# Fitting a nanobody to a strand edge on a DUF4143 protein

An exposed β-strand offers a binder backbone hydrogen bonds, but the side chains around it have demands of their own. On this bacterial DUF4143 domain-containing protein, the strand carries two isoleucines and lies among helices and loops rich in glutamate, aspartate and lysine. A binder has to cover the greasy patch without stranding the charges around it.

Target sequence: MISRYGKTNEKILSPKKVYVADLGIKNLFTGFRDKGSSFENYVYTKIKNKDPHYIYENGIEIDFITSDKTIIEVKYNSDFNAKQKALFESFSENEKIIIKNIHDIEMLNN

Starting nanobody: QVQLVESGGSLVQPGGSLRLSCAASGRPLSNYTVGWFRQAPGKEREFVAAIVVISGVTNYADSAKGRFTLSRDNTKNTVYLQMNSLKPDDTAVYYCAAIGYNALYRKESSYAYWGQGTQVTVSS

Co-folded model of the target and the binder:
Amino acid sequence: MISRYGKTNEKILSPKKVYVADLGIKNLFTGFRDKGSSFENYVYTKIKNKDPHYIYENGIEIDFITSDKTIIEVKYNSDFNAKQKALFESFSENEKIIIKNIHDIEMLNN
Amino acid sequence: QVQLVESGGSLVQPGGSLRLSCAASGRPLSNYTVGWFRQAPGKEREFVAAIVVISGVTNYADSAKGRFTLSRDNTKNTVYLQMNSLKPDDTAVYYCAAIGYNALYRKESSYAYWGQGTQVTVSS
Repeated sequence: MISRYGKTNEKILSPKKVYVADLGIKNLFTGFRDKGSSFENYVYTKIKNKDPHYIYENGIEIDFITSDKTIIEVKYNSDFNAKQKALFESFSENEKIIIKNIHDIEMLNN
Repeated sequence: QVQLVESGGSLVQPGGSLRLSCAASGRPLSNYTVGWFRQAPGKEREFVAAIVVISGVTNYADSAKGRFTLSRDNTKNTVYLQMNSLKPDDTAVYYCAAIGYNALYRKESSYAYWGQGTQVTVSS
């Protein structure tokens, strides 16, 4: 479960996002109906020890920001729309990662 | 694996414009993030801008915002840095760098492949 990125009140008062702690990697890529949501959850399992939060501004969500202030967006078979791209780009001082496929997961071990 | 060659650096007057090119060989840049860095004499190399080539998502250092623009030409396997309103403080060797991930890294240590650099001098 992760909270919204922000001050203590924003963390407490905003909705929590729920992720499954353990997914079979084979099930992510062979058996799940919503592969985008399952792939996002797989990324969560790789970063859950880095105190992840979600970013939410004006109806626009970015998947994760970790304790070292790295921003991570999962884009399985999808692209940024203009509003999400603008929000993502507005964090100019952060390291930012776009996970589009299993190869990109390697970035999370660094 | 991928080799990078910068070009386009020259001497220009303040307020002038230059377009730098980062031409790649060996691998398509569409699988890479390309970053631009610069190093002025006696200073550390600093981040200028980066683009995730496949998606076009960019990040600009504050010193570059509004003046510099990244673009790409996949048919020429090249990324461009258009630099406008140049100032003496922009004088530096400019380097392009690449990493085979979709990441807008600001740290030079995150980039695996580097060009040799191109000199930009802004002087009256």

Residues are numbered sequentially along each chain, not by an antibody scheme. All structures and shifts in binding described here were computed, and none was checked by experiment.

In the starting model, the nanobody's CDR3 paired with the strand, binder N102 and L104 making backbone hydrogen bonds to target I98 and K96. From CDR2, V57 rested against target F80 and F88, and T58 hydrogen-bonded to target E89. In each round, a script made changes to the current lead, the best design up to that point.

## Round 1: I54→F, Y101→R and N102→V

Together, these changes made the nanobody far less likely to bind, by the model. In CDR2, I54 had only grazed target K100. In CDR3, Y101 had lain against target H103, E106 and M107, while N102 paired with the strand and hydrogen-bonded to target D104. The variant had no reliable pose, so its contacts could not point to a culprit.

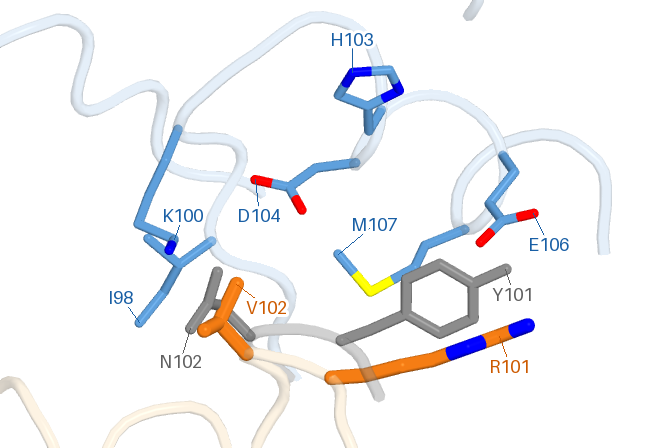
N102→V and Y101→R near target I98, H103, D104, E106 and M107, with old side chains in gray, new ones in orange and target residues in blue. Here and below, any dashes link polar atoms that lie close in one sampled model; the text follows the consensus of the predictions, so the two can differ.

## Round 2: G100→T, N102→T and A103→P

Predicted binding fell sharply with these CDR3 changes, and again no pose could be trusted. The backbone of G100 had hydrogen-bonded to target H103, and A103 had touched target I97 and M107. Losing glycine's flexibility or adding a rigid proline could have distorted the pairing segment, but neither was separated from the change at 102.

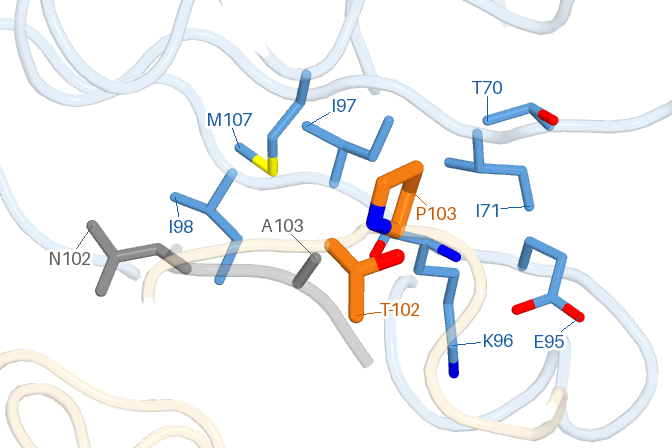
N102→T and A103→P, overlaid on the earlier pose, near target K96, I97, I98 and M107.

## Round 3: Y101→N and N102→I

This pair was expected to reduce affinity greatly. It removed the binder ring that covered target H103 and M107, along with the amide that reached target D104, and left no dependable pose. Valine, threonine and isoleucine all branch at the β-carbon, which may fit poorly at 102, though each came with other changes.

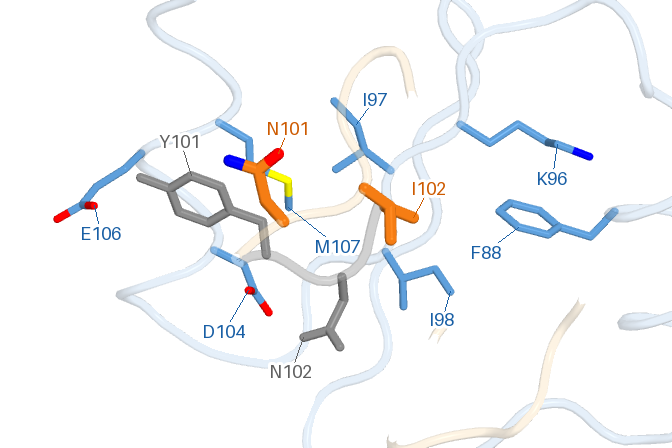
N102→I and Y101→N, overlaid on the earlier pose, near target I98, D104, E106 and M107.

## Round 4: N102→Y

Predicted affinity increased with this single change. Tyrosine kept the backbone pairing and packing with target I98. It gave up the hydrogen bond to target D104 and instead lay against both D104 and K100, while binder V57 lost touch with I98. The broad ring probably covered more surface than the small amide could. Y102 became part of the current lead.

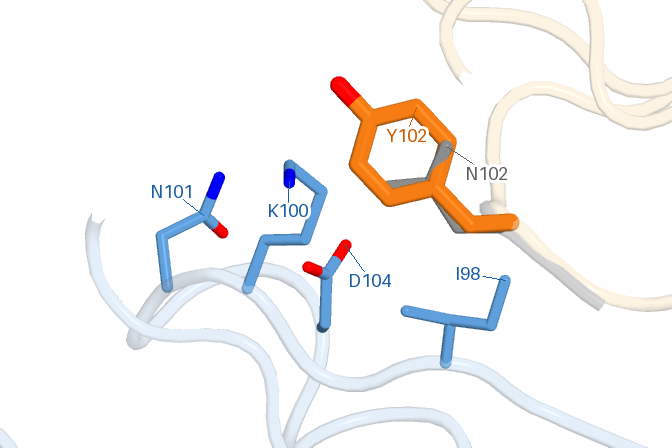
N102→Y among target I98, K100, N101 and D104.

## Round 5: K107→R and S110→R

With two new arginines in CDR3, predicted binding improved. K107 had scarcely reached target E95, and S110 had made no lasting contact. Both arginines formed salt bridges with E95, and R107 added a backbone hydrogen bond to it, although binder V57 slipped off target E89. Arginine's long reach and flat, charged tip suit an exposed carboxylate, a plausible source of the gain. Both were carried forward, their separate shares unknown.

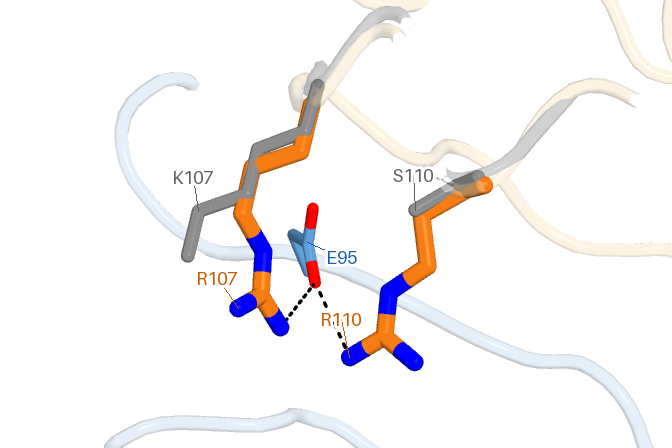
K107→R and S110→R beside target E95.

## Round 6: G56→V and Y105→F

Predicted binding was essentially unchanged by this pair. In CDR2, valine kept glycine's backbone hydrogen bond to target K85. In CDR3, phenylalanine packed against target E95 and I97 as tyrosine had, and also reached M107. Binder V57 regained target E89. The added contacts brought no net benefit, and the current lead stayed.

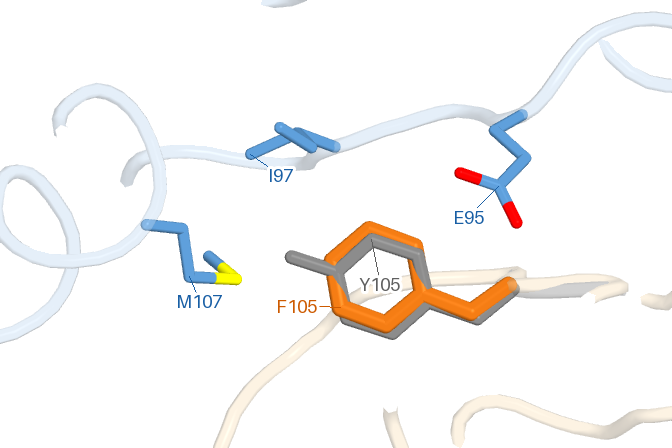
Y105→F against target E95, I97 and M107.

## Round 7: R106→K

Lysine at this CDR3 position left predicted affinity about level. It lost arginine's packing against target E93 but preserved the salt bridge to it and the hydrogen bonds to target S92 and E95. Either long, positive side chain seemed able to serve here, and R106 was retained.

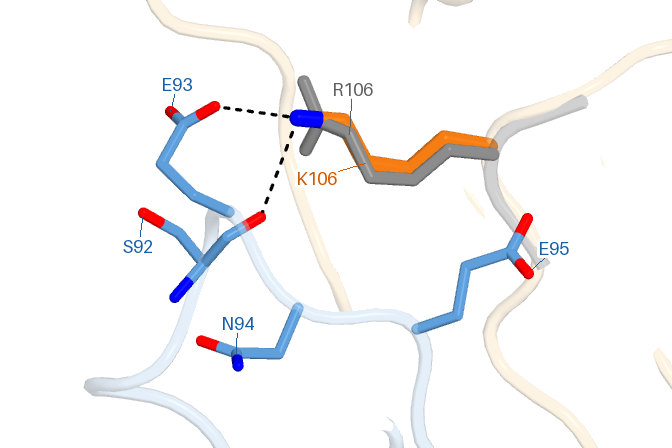
R106→K beside the target loop of S92, E93, N94 and E95.

## Round 8: V57→I

Adding one carbon to this CDR2 side chain reduced predicted binding. Isoleucine kept valine's contacts with target F80, K85 and F88 and added E89, but neighboring binder G56 lost its backbone hydrogen bond to K85. The extra bulk may have nudged the loop in this design. Valine stayed.

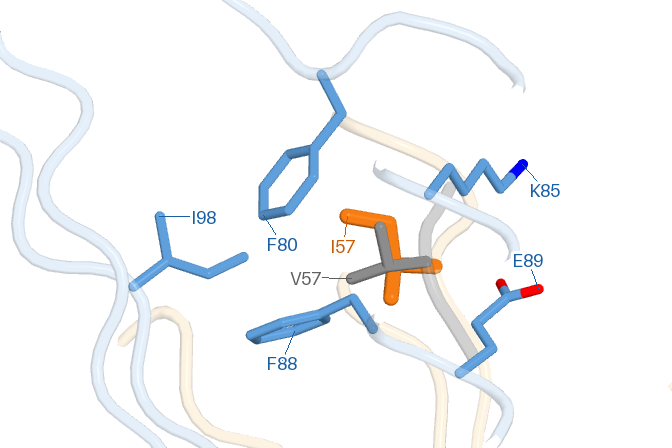
V57→I among target F80, K85, F88, E89 and I98.

## Round 9: S55→D, G100→E and Y105→F

This trio was expected to enhance affinity. In CDR2, S55 had only brushed target K85 and I98, whereas aspartate formed a salt bridge with target K100, despite sitting near the like charge of target D79. Binder position 100 made only faint contact with target H103, before and after. F105 again reached target M107, while binder V57 picked up target E89 and binder Y101 picked up target D104.

The salt bridge is an attractive explanation, since Y105→F had brought no gain alongside G56→V, but no variant isolated it. All three changes entered the current lead.

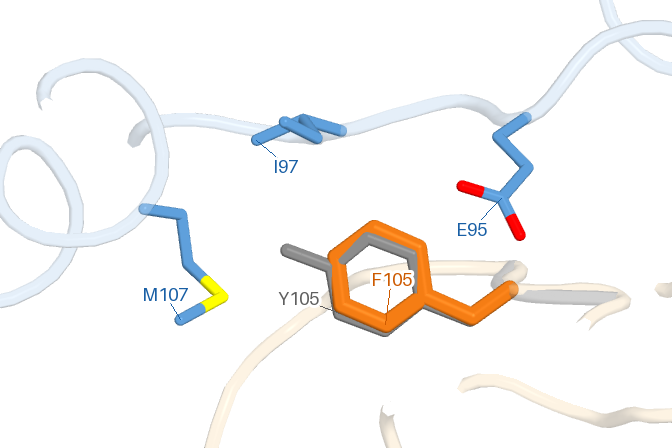
Y105→F with target E95, I97 and M107.

## Round 10: I54→S and Y101→G

Shrinking both side chains made little difference to predicted binding. Position 54 remained at the fringe of target K100. Glycine at 101 gave up packing against target H103 and D104 and a hydrogen bond to target E106, keeping just a slight touch on M107. Binder R110 gained a hydrogen bond to the M107 backbone, and binder V52 lost target I98. The contacts do not readily explain so mild a result. Neither change was kept.

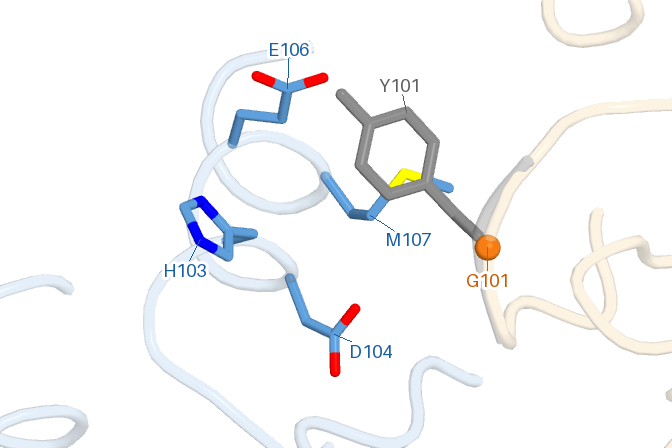
Y101→G near target H103, D104, E106 and M107.

## Round 11: T58→I, E100→Y and R106→N

Predicted affinity decreased steeply. Lacking threonine's hydroxyl, I58 held target E89 by the backbone alone. Y100 found no stable partner, where glutamate had grazed target H103. N106 kept the backbone hydrogen bond to target E95 but lost the E93 salt bridge, the S92 hydrogen bond and arginine's packing. Removing partners from two target glutamates at once probably contributed, and the variant was dropped.

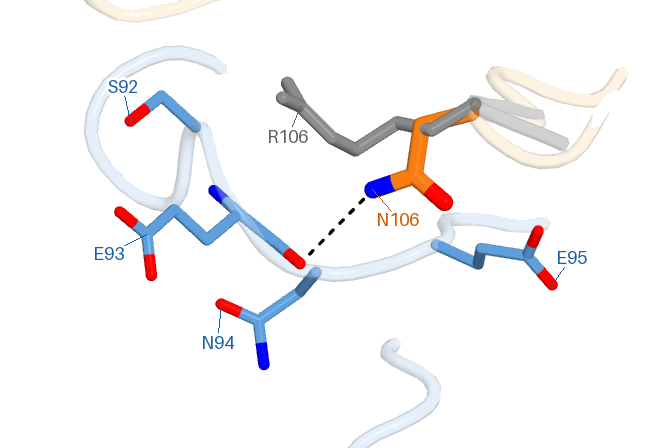
R106→N beside target S92, E93, N94 and E95.

## Round 12: V57→I

On the updated lead, this change left predicted binding roughly where it was. Both side chains packed against target F80, K85, F88 and E89, and this time binder G56 did not lose its hydrogen bond. The cost in round 8 may therefore have depended on the surrounding sequence. Valine remained.

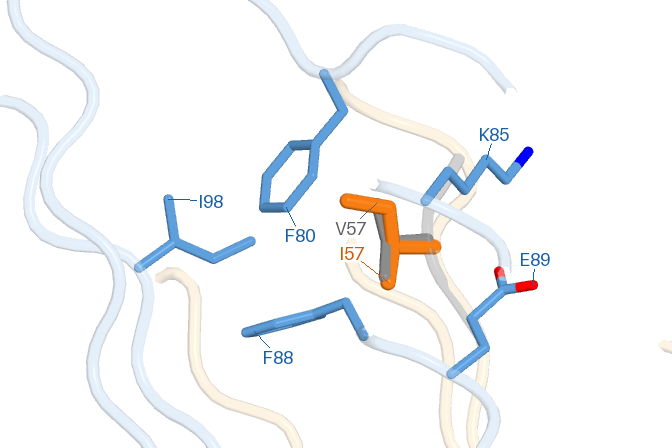
V57→I with target F80, K85, F88, E89 and I98.

## Round 13: V57→I and R106→K

The nanobody was about as likely to bind with these two changes, by the model. I57 matched valine's contacts. K106 shed packing against target E93 and E95 but preserved the salt bridge and hydrogen bonds, again suggesting that the polar contacts mattered more. The current lead stood.

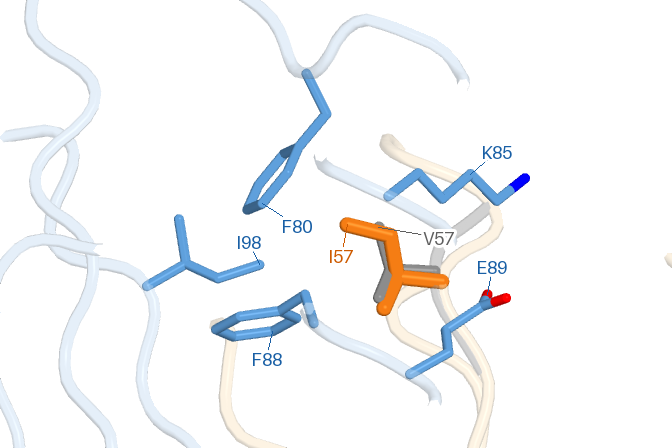
V57→I facing target F80, K85, F88, E89 and I98.

## Round 14: D55→M, N59→Q and L104→Y

Predicted binding was greatly reduced. M55 traded the salt bridge with target K100 for packing against target K75, D79, F80 and I98. In CDR2, Q59 kept its hold on target S92 and added N94 and K96. In CDR3, Y104 stayed paired with target K96 and also reached F88.

Elsewhere, binder V52, Y102 and F105 lost contact with target I98, D104 and E95, respectively. The larger side chains may have disturbed the fit, or the lost charge may have mattered. None of the three was kept.

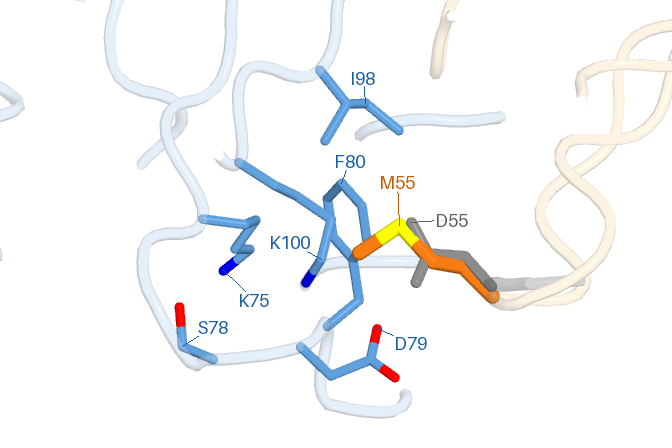
D55→M among target K75, D79, F80, I98 and K100.

## Round 15: Y101→G

On its own, glycine left predicted affinity much the same. As in round 10, nearly all of the ring's contacts vanished, and binder R110 gained a hydrogen bond to the backbone of target M107. That bond may have offset the loss. Tyrosine stayed in the current lead.

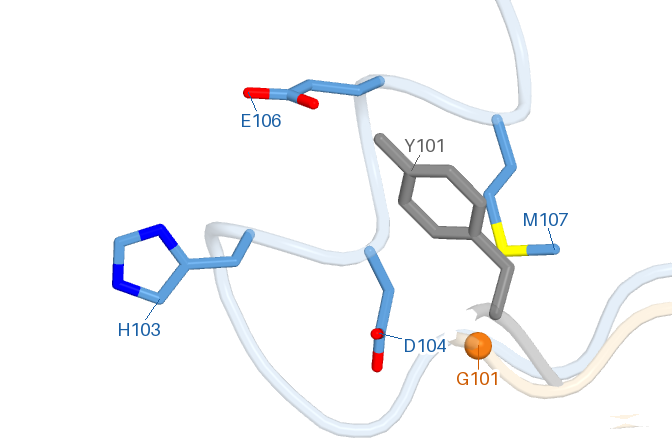
Y101→G beside target H103, D104, E106 and M107.

## Round 16: Y101→N

Asparagine was expected to reduce affinity. Of tyrosine's target partners it kept only M107. Binder F105 lost its own contact with M107, while binder N59 gained one with target K96. Since glycine was tolerated, the missing ring cannot be the whole explanation. Asparagine may have disturbed the packing around M107 without bringing the compensating R110 bond. It was not kept.

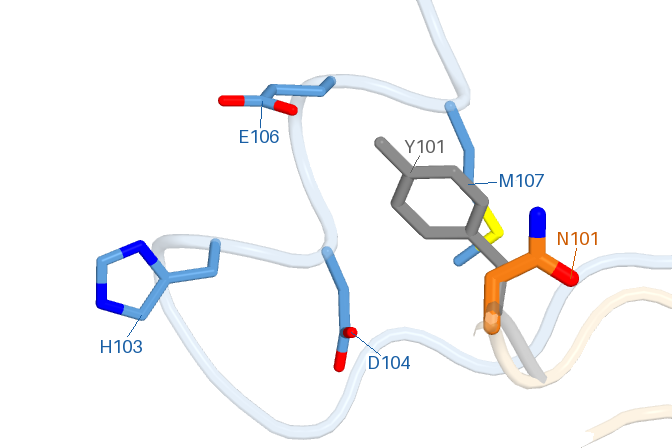
Y101→N near target H103, D104, E106 and M107.

## The resulting design

The best design overall came from round 9 and carried S55→D, G100→E, N102→Y, Y105→F, K107→R and S110→R. Its predicted binding was far better than the starting nanobody's, and its interface was modelled with confidence.

Final nanobody: QVQLVESGGSLVQPGGSLRLSCAASGRPLSNYTVGWFRQAPGKEREFVAAIVVIDGVTNYADSAKGRFTLSRDNTKNTVYLQMNSLKPDDTAVYYCAAIEYYALFRRESRYAYWGQGTQVTVSS

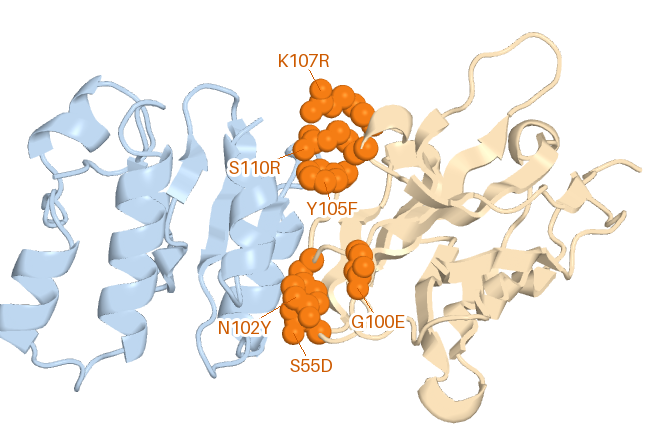
The final complex, with the target in pale blue, the binder in pale orange and side chains that differ from the start as orange spheres.

## What this target wants

The predictions favor a CDR3 that pairs with target I98 and K96 through binder positions 102 and 104. Tyrosine at 102 gave the only gain traceable to a single change, and a ring at 105 covered target I97. They also favor positive side chains facing the acidic loop: arginine or lysine at 106 for target E93, and arginines at 107 and 110 for target E95.

In CDR2, the favored arrangement had valine at 57 against target F80 and F88, a hydroxyl at 58 for target E89 and, more tentatively, aspartate at 55 for target K100. Binder position 101 accepted tyrosine or glycine, but asparagine lowered predicted affinity, and isoleucine at 57 was neutral at best.

The combinations to avoid put β-branched residues at 102, stripped the polar contacts from 58 and 106, or enlarged 55, 59 and 104 together. Each was tested only as a group of changes, so no single residue can take the blame.